Our target is a bacterial lipoprotein from the Terrabacteria group. The site we care about consists of a short helix, the loop leading into it, and a later loop that runs into a strand.

Here is the target sequence: MDTVRRPLRWTAIAGVAVALAAGLTGCTNAVSMAPAPSADTAACAAVQVRLPTTVGNDLSLRNTDAQSTAAWGDPAAALYHCGVAVPTVSDLPCFSKGGVDWIRDDRGAQVVYTTFGRSPAVQVVIDSTKTTDQVVQDLSDVVSTLPEDGHRCLDPSDVQG

And here is the starting design, a minibinder of 94 residues: GSLSVEDIELSPQQEMTMRRLVEFLKKAKSPEERRAIFELLEELIYQFPGVFESSLGEEEREELFEEKLAEVDDPDSPEAVEAFKRLILEMRER

Computed backbone of the complex, before any changes:
């Protein structure tokens, strides 16, 4: 309706988005995302090139416009950032899946998973109305290549806060 | 013809990966970071048919990567894809 052409001041941007980089994958526009603070590291690059093309219930990888980010599904049901702040204090549940420790923050329709004990850290946000934490399981293999910092999910008493 | 950039096709995922790696390369601050990015670019290049481990040594390959990718000002441009395809072609022929 009026969402694409809303700002005439943005016409050049809209035209560029149609251009082609996104067109080959089934006419999906790039997902607009912002890079995490440590997105420019070689460790994030290594994970980026190994990201699965499908996660969850056949959610397909889409183009994004920010370094070390990814999105799956149309509309997007899973979002990924590499280079987020390493968690240091949390009362949230910490669990191991696929050899990777994750902190889970259940916000209802969105669930946020952040790696614990790795630097750089990864954050995965899922839309729980469209997919499940299978996404996190699918990503754990590649995320397990991130350098460990010596901290692990042990039990709640080891997490300060 | 038989061996031209037009005969090389990147999947959308390969193209996105290539563009991100070129962006990482342009932001790399140390020789060690540049070398790590070159290794990732090589992993991508070896996905293409007919590319085998080159007879070039590691330093010669890195010089080729710098030469072909230095022309890229904007990783999101069509020129980036063309530069990468020329790099693949050179690796196939060497």
């Amino acid at each position: 309706m009026d969402t694409v052409r809303r700002p005439l001041r943005w016409t050049a941007i809209a035209g560029v988005a149609v251009a082609l980089a996104a067109g080959l994958t089934g006419c999906t526009n790039a997902v607009s995302m912002a890079p995490a603070p440590s997105a420019d590291t070689a460790a994030c690059a290594a994970v980026q090139v190994r990201l699965p093309t499908t996660v969850g219930n056949d959610l397909s990888l889409r183009n994004t416009d920010a370094q070390s980010t990814a999105a799956w599904g149309d509309p997007a049901a899973a979002l990924y950032h590499c280079g987020v702040a390493v968690p240091t204090v949390s009362d949230l549940p910490c669990f191991s899946k696929g050899g990777v420790d994750w902190i889970r923050d259940d916000r209802g329709a969105q669930v946020v998973y952040t790696t614990f004990g790795r630097s750089p850290a990864v954050q995965v946000v899922i839309d729980s109305t469209k997919t499940t934490d299978q996404v996190v399981q699918d990503l754990s293999d590649v995320v397990s290549t991130l350098p460990e910092d010596g901290h692990r999910c042990l039990d709640p008493s080891d997490v300060q806060g | 013809g038989s061996l031209s950039v037009e005969d090389i096709e990147l999947s959308p995922q390969q193209e996105m990966t290539m563009r991100r790696l070129v962006e990482f390369l342009k932001k790399a601050k140390s020789p060690e970071e540049r070398r790590a990015i070159f290794e990732l670019l090589e992993e991508l290049i070896y996905q293409f048919p007919g590319v085998f481990e080159s007879s070039l040594g590691e330093e010669e390959r890195e010089e080729l990567f710098e030469e072909k990718l230095a022309e890229v000002d904007d990783p999101d441009s069509p020129e980036a894809v063309e530069a990468f395809k020329r790099l693949i072609l050179e690796m196939r022929e060497r």

Every structure and outcome we discuss is computed, by predicting the complex and assessing its interface, and none is measured.

The binder approaches with two helices. Its first lies against the target's helix and both loops, while its second runs along the target's helix from A42 to R50. Each round edits the best design so far, which we call the parent.

Round one combines E23S and A36E. In the binder's first helix, E23 rests against the target's Q67, and in its second, A36 only grazes the target's A42. The pair ranks better and becomes the parent. S23 now forms a hydrogen bond with Q67, and the longer E36 reaches far enough to pack against A42. Either contact could account for the gain, and because they arrive together we cannot divide the credit.

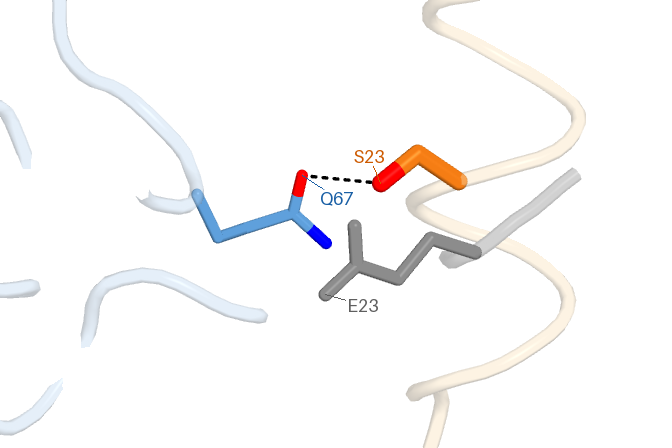
E23S beside the target's Q67, with the old side chain in gray, the new one in orange and target residues in blue. Only one of the repeated predictions is pictured each time, with dashes for its possible hydrogen bonds; the text counts only contacts that most of the models share.

In round two, the edits are F24R and E33Q. The binder's F24 sits among the target's D40, C44, A45, Q48 and Q67, where helix and loops meet. E33, on the binder's second helix, brushes the target's D40, T41 and A42. This variant ranks far worse, so the parent stays. The prediction finds no reliable placement for the binder, leaving us no new contacts to read. A flexible, charged arginine is probably a poor substitute for a flat hydrophobic ring, although E33Q may contribute.

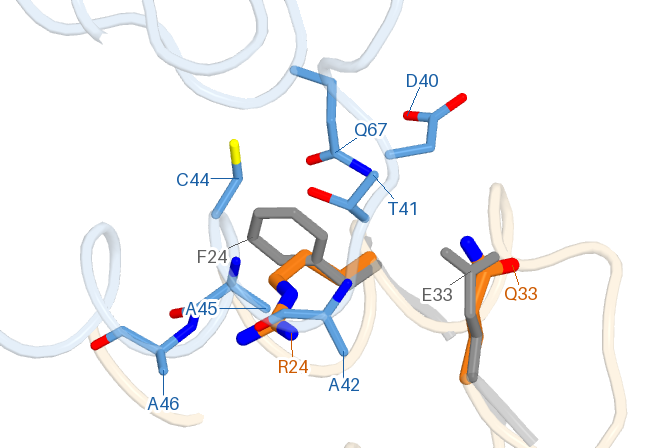
F24R and E33Q with the target's D40, T41, A42, C44, A45 and Q67.

Round three takes L21E and K27N, both in the first helix. L21 touches the target's V49, and K27 lies against its D40. The result ranks far worse and is set aside, with no dependable binding arrangement. We can suggest a cost for each edit: glutamate puts a charge beside a hydrophobic valine, and asparagine removes a positive charge from beside an aspartate.

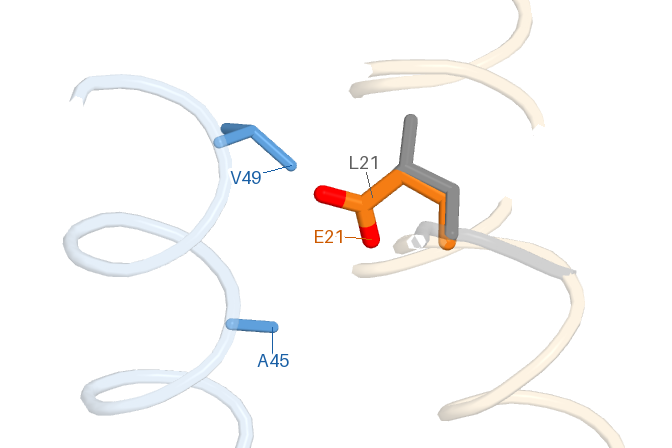
L21E next to the target's A45 and V49.

For round four, we move to the second helix with E36S and E43W. E36 packs against the target's A42, while E43 makes a salt bridge with its R50. Compared with the parent, this ranks far worse, and neither edit is kept. Where the binder sits is now uncertain. Tryptophan cannot supply the negative charge that pairs with R50, which is a plausible cause, though the shorter serine may also give up packing.

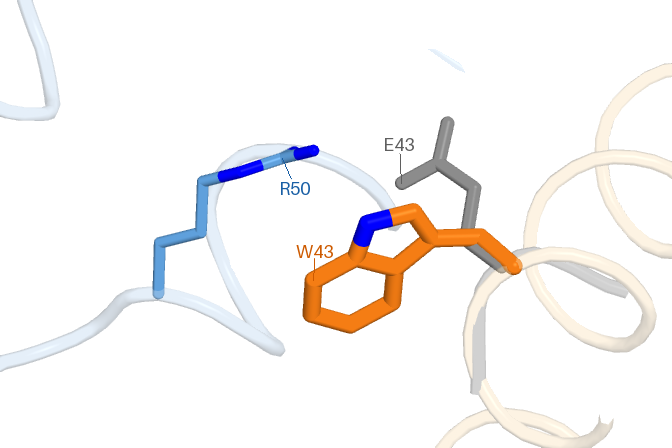
E43W and the target's R50.

Round five pairs E33K with E43N. Recall that E33 skims the target from D40 to A42, and E43 pairs with the target's R50. The design ranks far worse, has no trustworthy placement, and is dropped. Both a large aromatic and a small amide at binder position 43 have now accompanied a steep fall, which points toward the lost charge. Neither was tested alone, however, so that remains an inference.

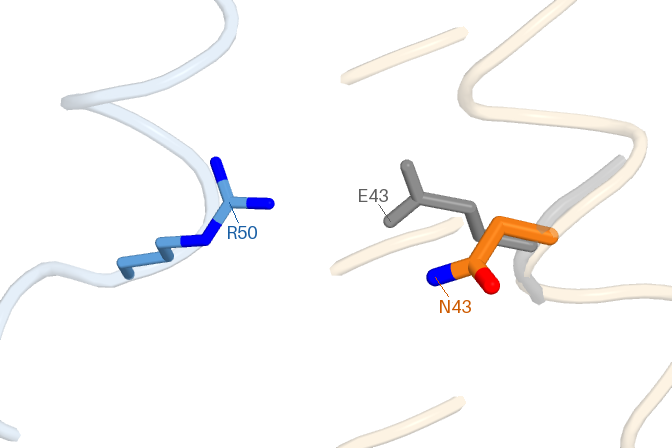
E43N and the target's R50.

Next, round six makes E36A and L40M. E36 contacts the target's A42, and L40 covers its A45 and A46. The ranking is far worse, so we keep the parent. The complex is too uncertain to inspect. Since the starting design docks with alanine at position 36, suspicion leans toward methionine, whose flexible chain may cover the two target alanines less snugly than leucine does.

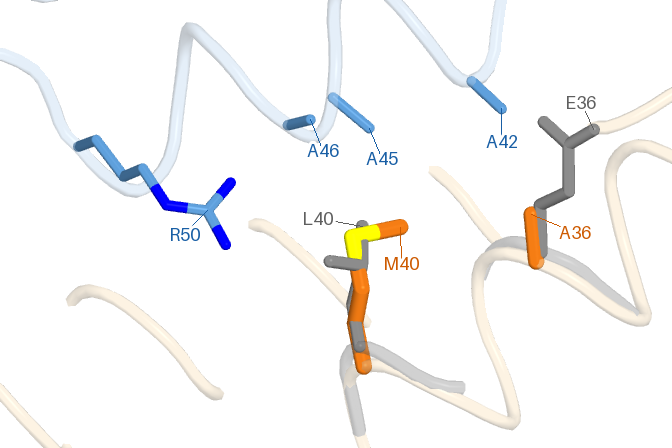
L40M and E36A with the target's A42, A45, A46 and R50.

Round seven brings T17L and F24R. T17 touches the target's V49, and F24 occupies the junction around the target's C44, A45 and Q67. This combination ranks far worse, settles into no convincing position, and is discarded. F24R has now fared badly alongside two different edits, strengthening the case for the ring, although a bulkier leucine could also crowd V49.

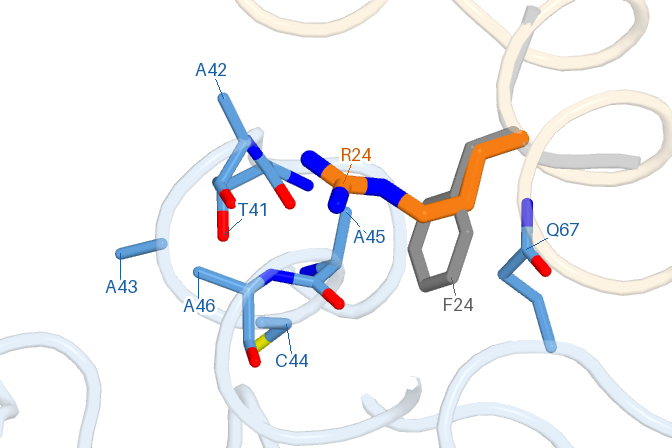
F24R with the target's residues T41 through A46 and Q67.

In round eight we have R19S and S23G. R19 has no lasting contact with the target, and S23 makes the hydrogen bond to its Q67. The variant ranks better, and both edits carry forward. G23 only grazes Q67, but the backbone of the binder's R20 gains a hydrogen bond to that glutamine. Perhaps trimming position 23, from glutamate to serine to glycine, lets Q67 approach the helix backbone. An indirect effect of R19S is also possible.

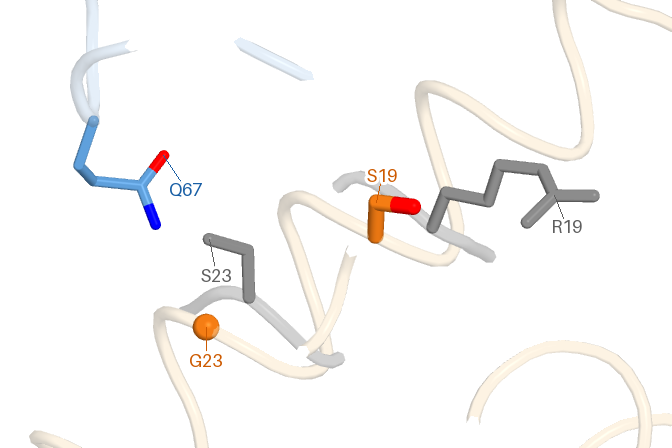
S23G and R19S with the target's Q67.

Round nine is a single edit, K68Q, in the binder's third helix, where the lysine makes no consistent target contact. It ranks about the same, and the parent is retained. The glutamine does not engage the target either, which probably explains why removing the charge matters so little.

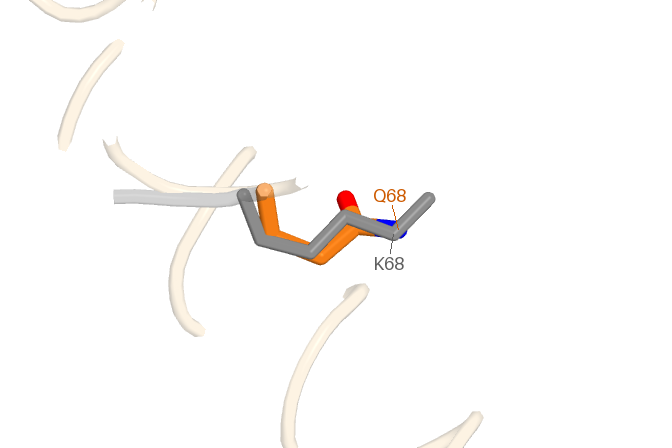
K68Q, with no target residue near enough to draw.

Round ten tries R20K. The binder's R20 lies against the target's Q48, hydrogen bonds to both side chain and backbone of its T64, and holds its Q67 through that backbone bond. Lysine ranks worse, so arginine stays. K20 keeps the Q48 and T64 contacts and adds a bond to the backbone of the target's A66, but the bond to Q67 disappears. Both residues are positive, so the difference probably lies in how arginine's longer reach and broad tip fit this loop.

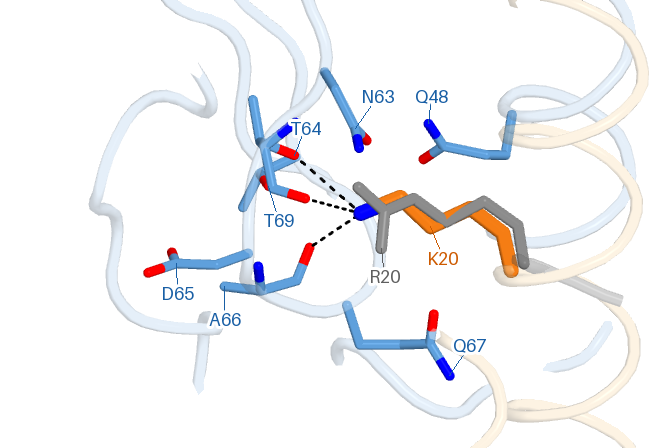
R20K with the target's Q48, T64, A66, Q67 and T69.

With round eleven comes M18F, at a first-helix position that has no regular contact with the target. The ranking is essentially unchanged, and the edit is not adopted. F18 finds no partner on the target either. Elsewhere, the binder's E36 stops packing against the target's A42, suggesting that this contact is dispensable.

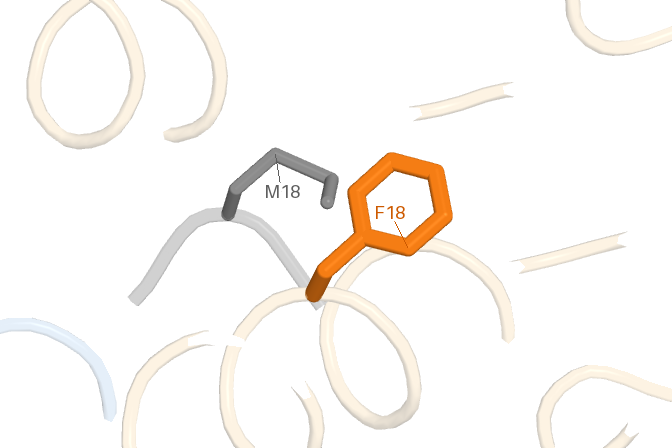
M18F, with no target residue within drawing distance.

Round twelve joins L10P with R20K. L10 sits in a binder loop without a stable target contact, while R20 engages the target's Q48, T64 and Q67. Together they rank about level with the parent, which remains in place. This time K20 keeps the backbone bond to Q67, and it bonds to T64 and the backbones of the target's A66 and T69. The binder's Q13, T17 and E43 gain packing against the target's L61, Q48 and V49, respectively, while E36 loses its contact. Compare this with round ten: proline appears to offset the cost of lysine, possibly by stiffening the loop and adjusting how the first helix sits.

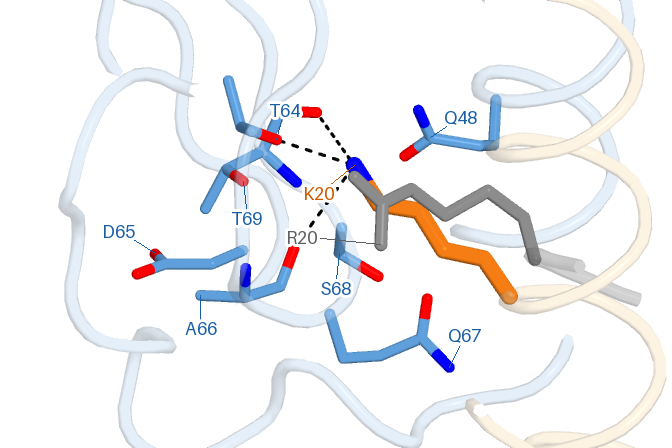
R20K with the target's Q48 and residues T64 through T69.

In round thirteen, the edit is L40Y, replacing the leucine that lies over the target's A45 and A46. Tyrosine ranks better and gives us a new parent. Y40 keeps both alanines and extends to the target's V49. The binder's E43 also reaches V49, and its Q13 packs against the target's L61 and bonds to that residue's backbone, while E36 lets go of the target's A42. Here the credit belongs to one edit. A broad, rigid ring probably covers this patch of small hydrophobic side chains better than leucine or methionine can.

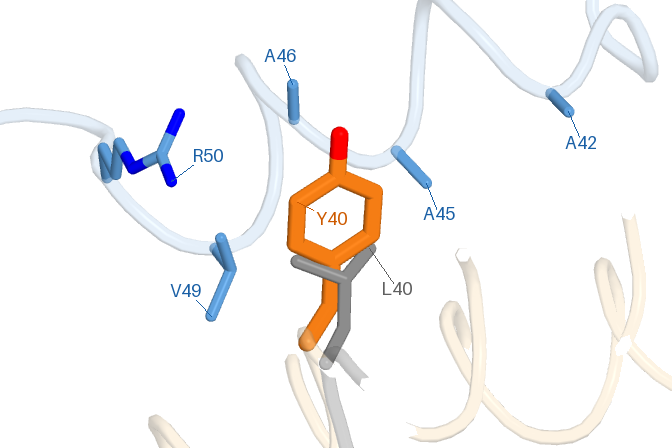
L40Y with the target's A42, A45, A46, V49 and R50.

Round fourteen combines R20L and F24K. In this parent, R20 packs against the target's Q48 and Q67 and makes hydrogen bonds with its T64, A66, Q67 and T69. F24 touches the target's D40, T41, C44, A45 and Q67. The pair ranks far worse and is not carried forward. The binder shifts, leaving L20 against D40 and Q67, while K24 touches T41 and bonds to the backbone of D40. The binder's Q13 loses the target's L61, and its M16 slides from the target's N63 to A66 and Q67. Leucine's side chain cannot hydrogen bond and lysine has no ring, so both edits plausibly help unseat the helix.

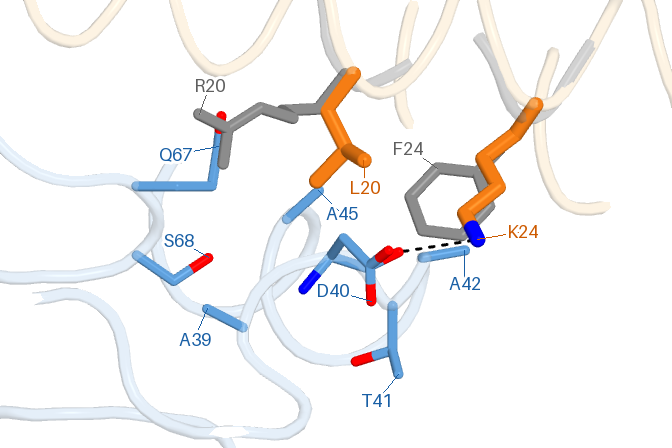
R20L and F24K with the target's D40, T41, A45 and Q67.

Round fifteen makes T17V and F24A. T17 rests on the target's V49, and F24 fills the junction of the target's helix and loops. The variant ranks far worse, and the parent stands. No placement is reliable enough to show new contacts. Valine is close to threonine in shape, whereas alanine removes the whole ring, so F24A is the likelier cause.

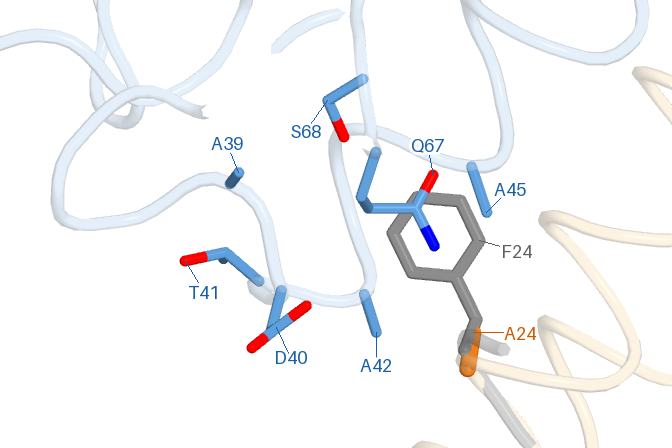
F24A with the target's D40, T41, A45 and Q67.

The best design overall is therefore the one from round thirteen, carrying R19S, E23G, A36E and L40Y relative to the start. It ranks far better than the starting design, and its interface is predicted with confidence.

Here is its sequence: GSLSVEDIELSPQQEMTMSRLVGFLKKAKSPEERREIFEYLEELIYQFPGVFESSLGEEEREELFEEKLAEVDDPDSPEAVEAFKRLILEMRER

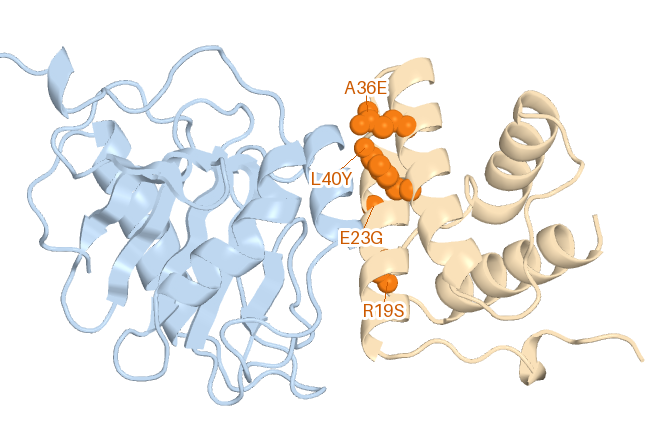
The whole final complex, with the target in pale blue, the binder in pale orange and side chains that differ from the start as orange spheres.

So what does this target want from a binder? The predictions favor aromatic rings at binder positions 24 and 40: phenylalanine where the target's helix meets its loops, and tyrosine across its A45, A46 and V49. The binder's T17 and L21 add uncharged packing around that valine.

On the polar side, they favor arginine at binder position 20 to hydrogen bond along the target from T64 to T69, and a very small residue at position 23 beside the target's Q67. Complementary charges flank the patch, with the binder's E43 facing the target's R50 and its K27 facing the target's D40.

They argue against removing the ring at binder position 24, neutralizing 43, putting a charge at 21, or using leucine at 20 or methionine at 40, though each of these warnings rests on paired edits. The single edits at 18 and 68, which do not engage the target, make little predicted difference.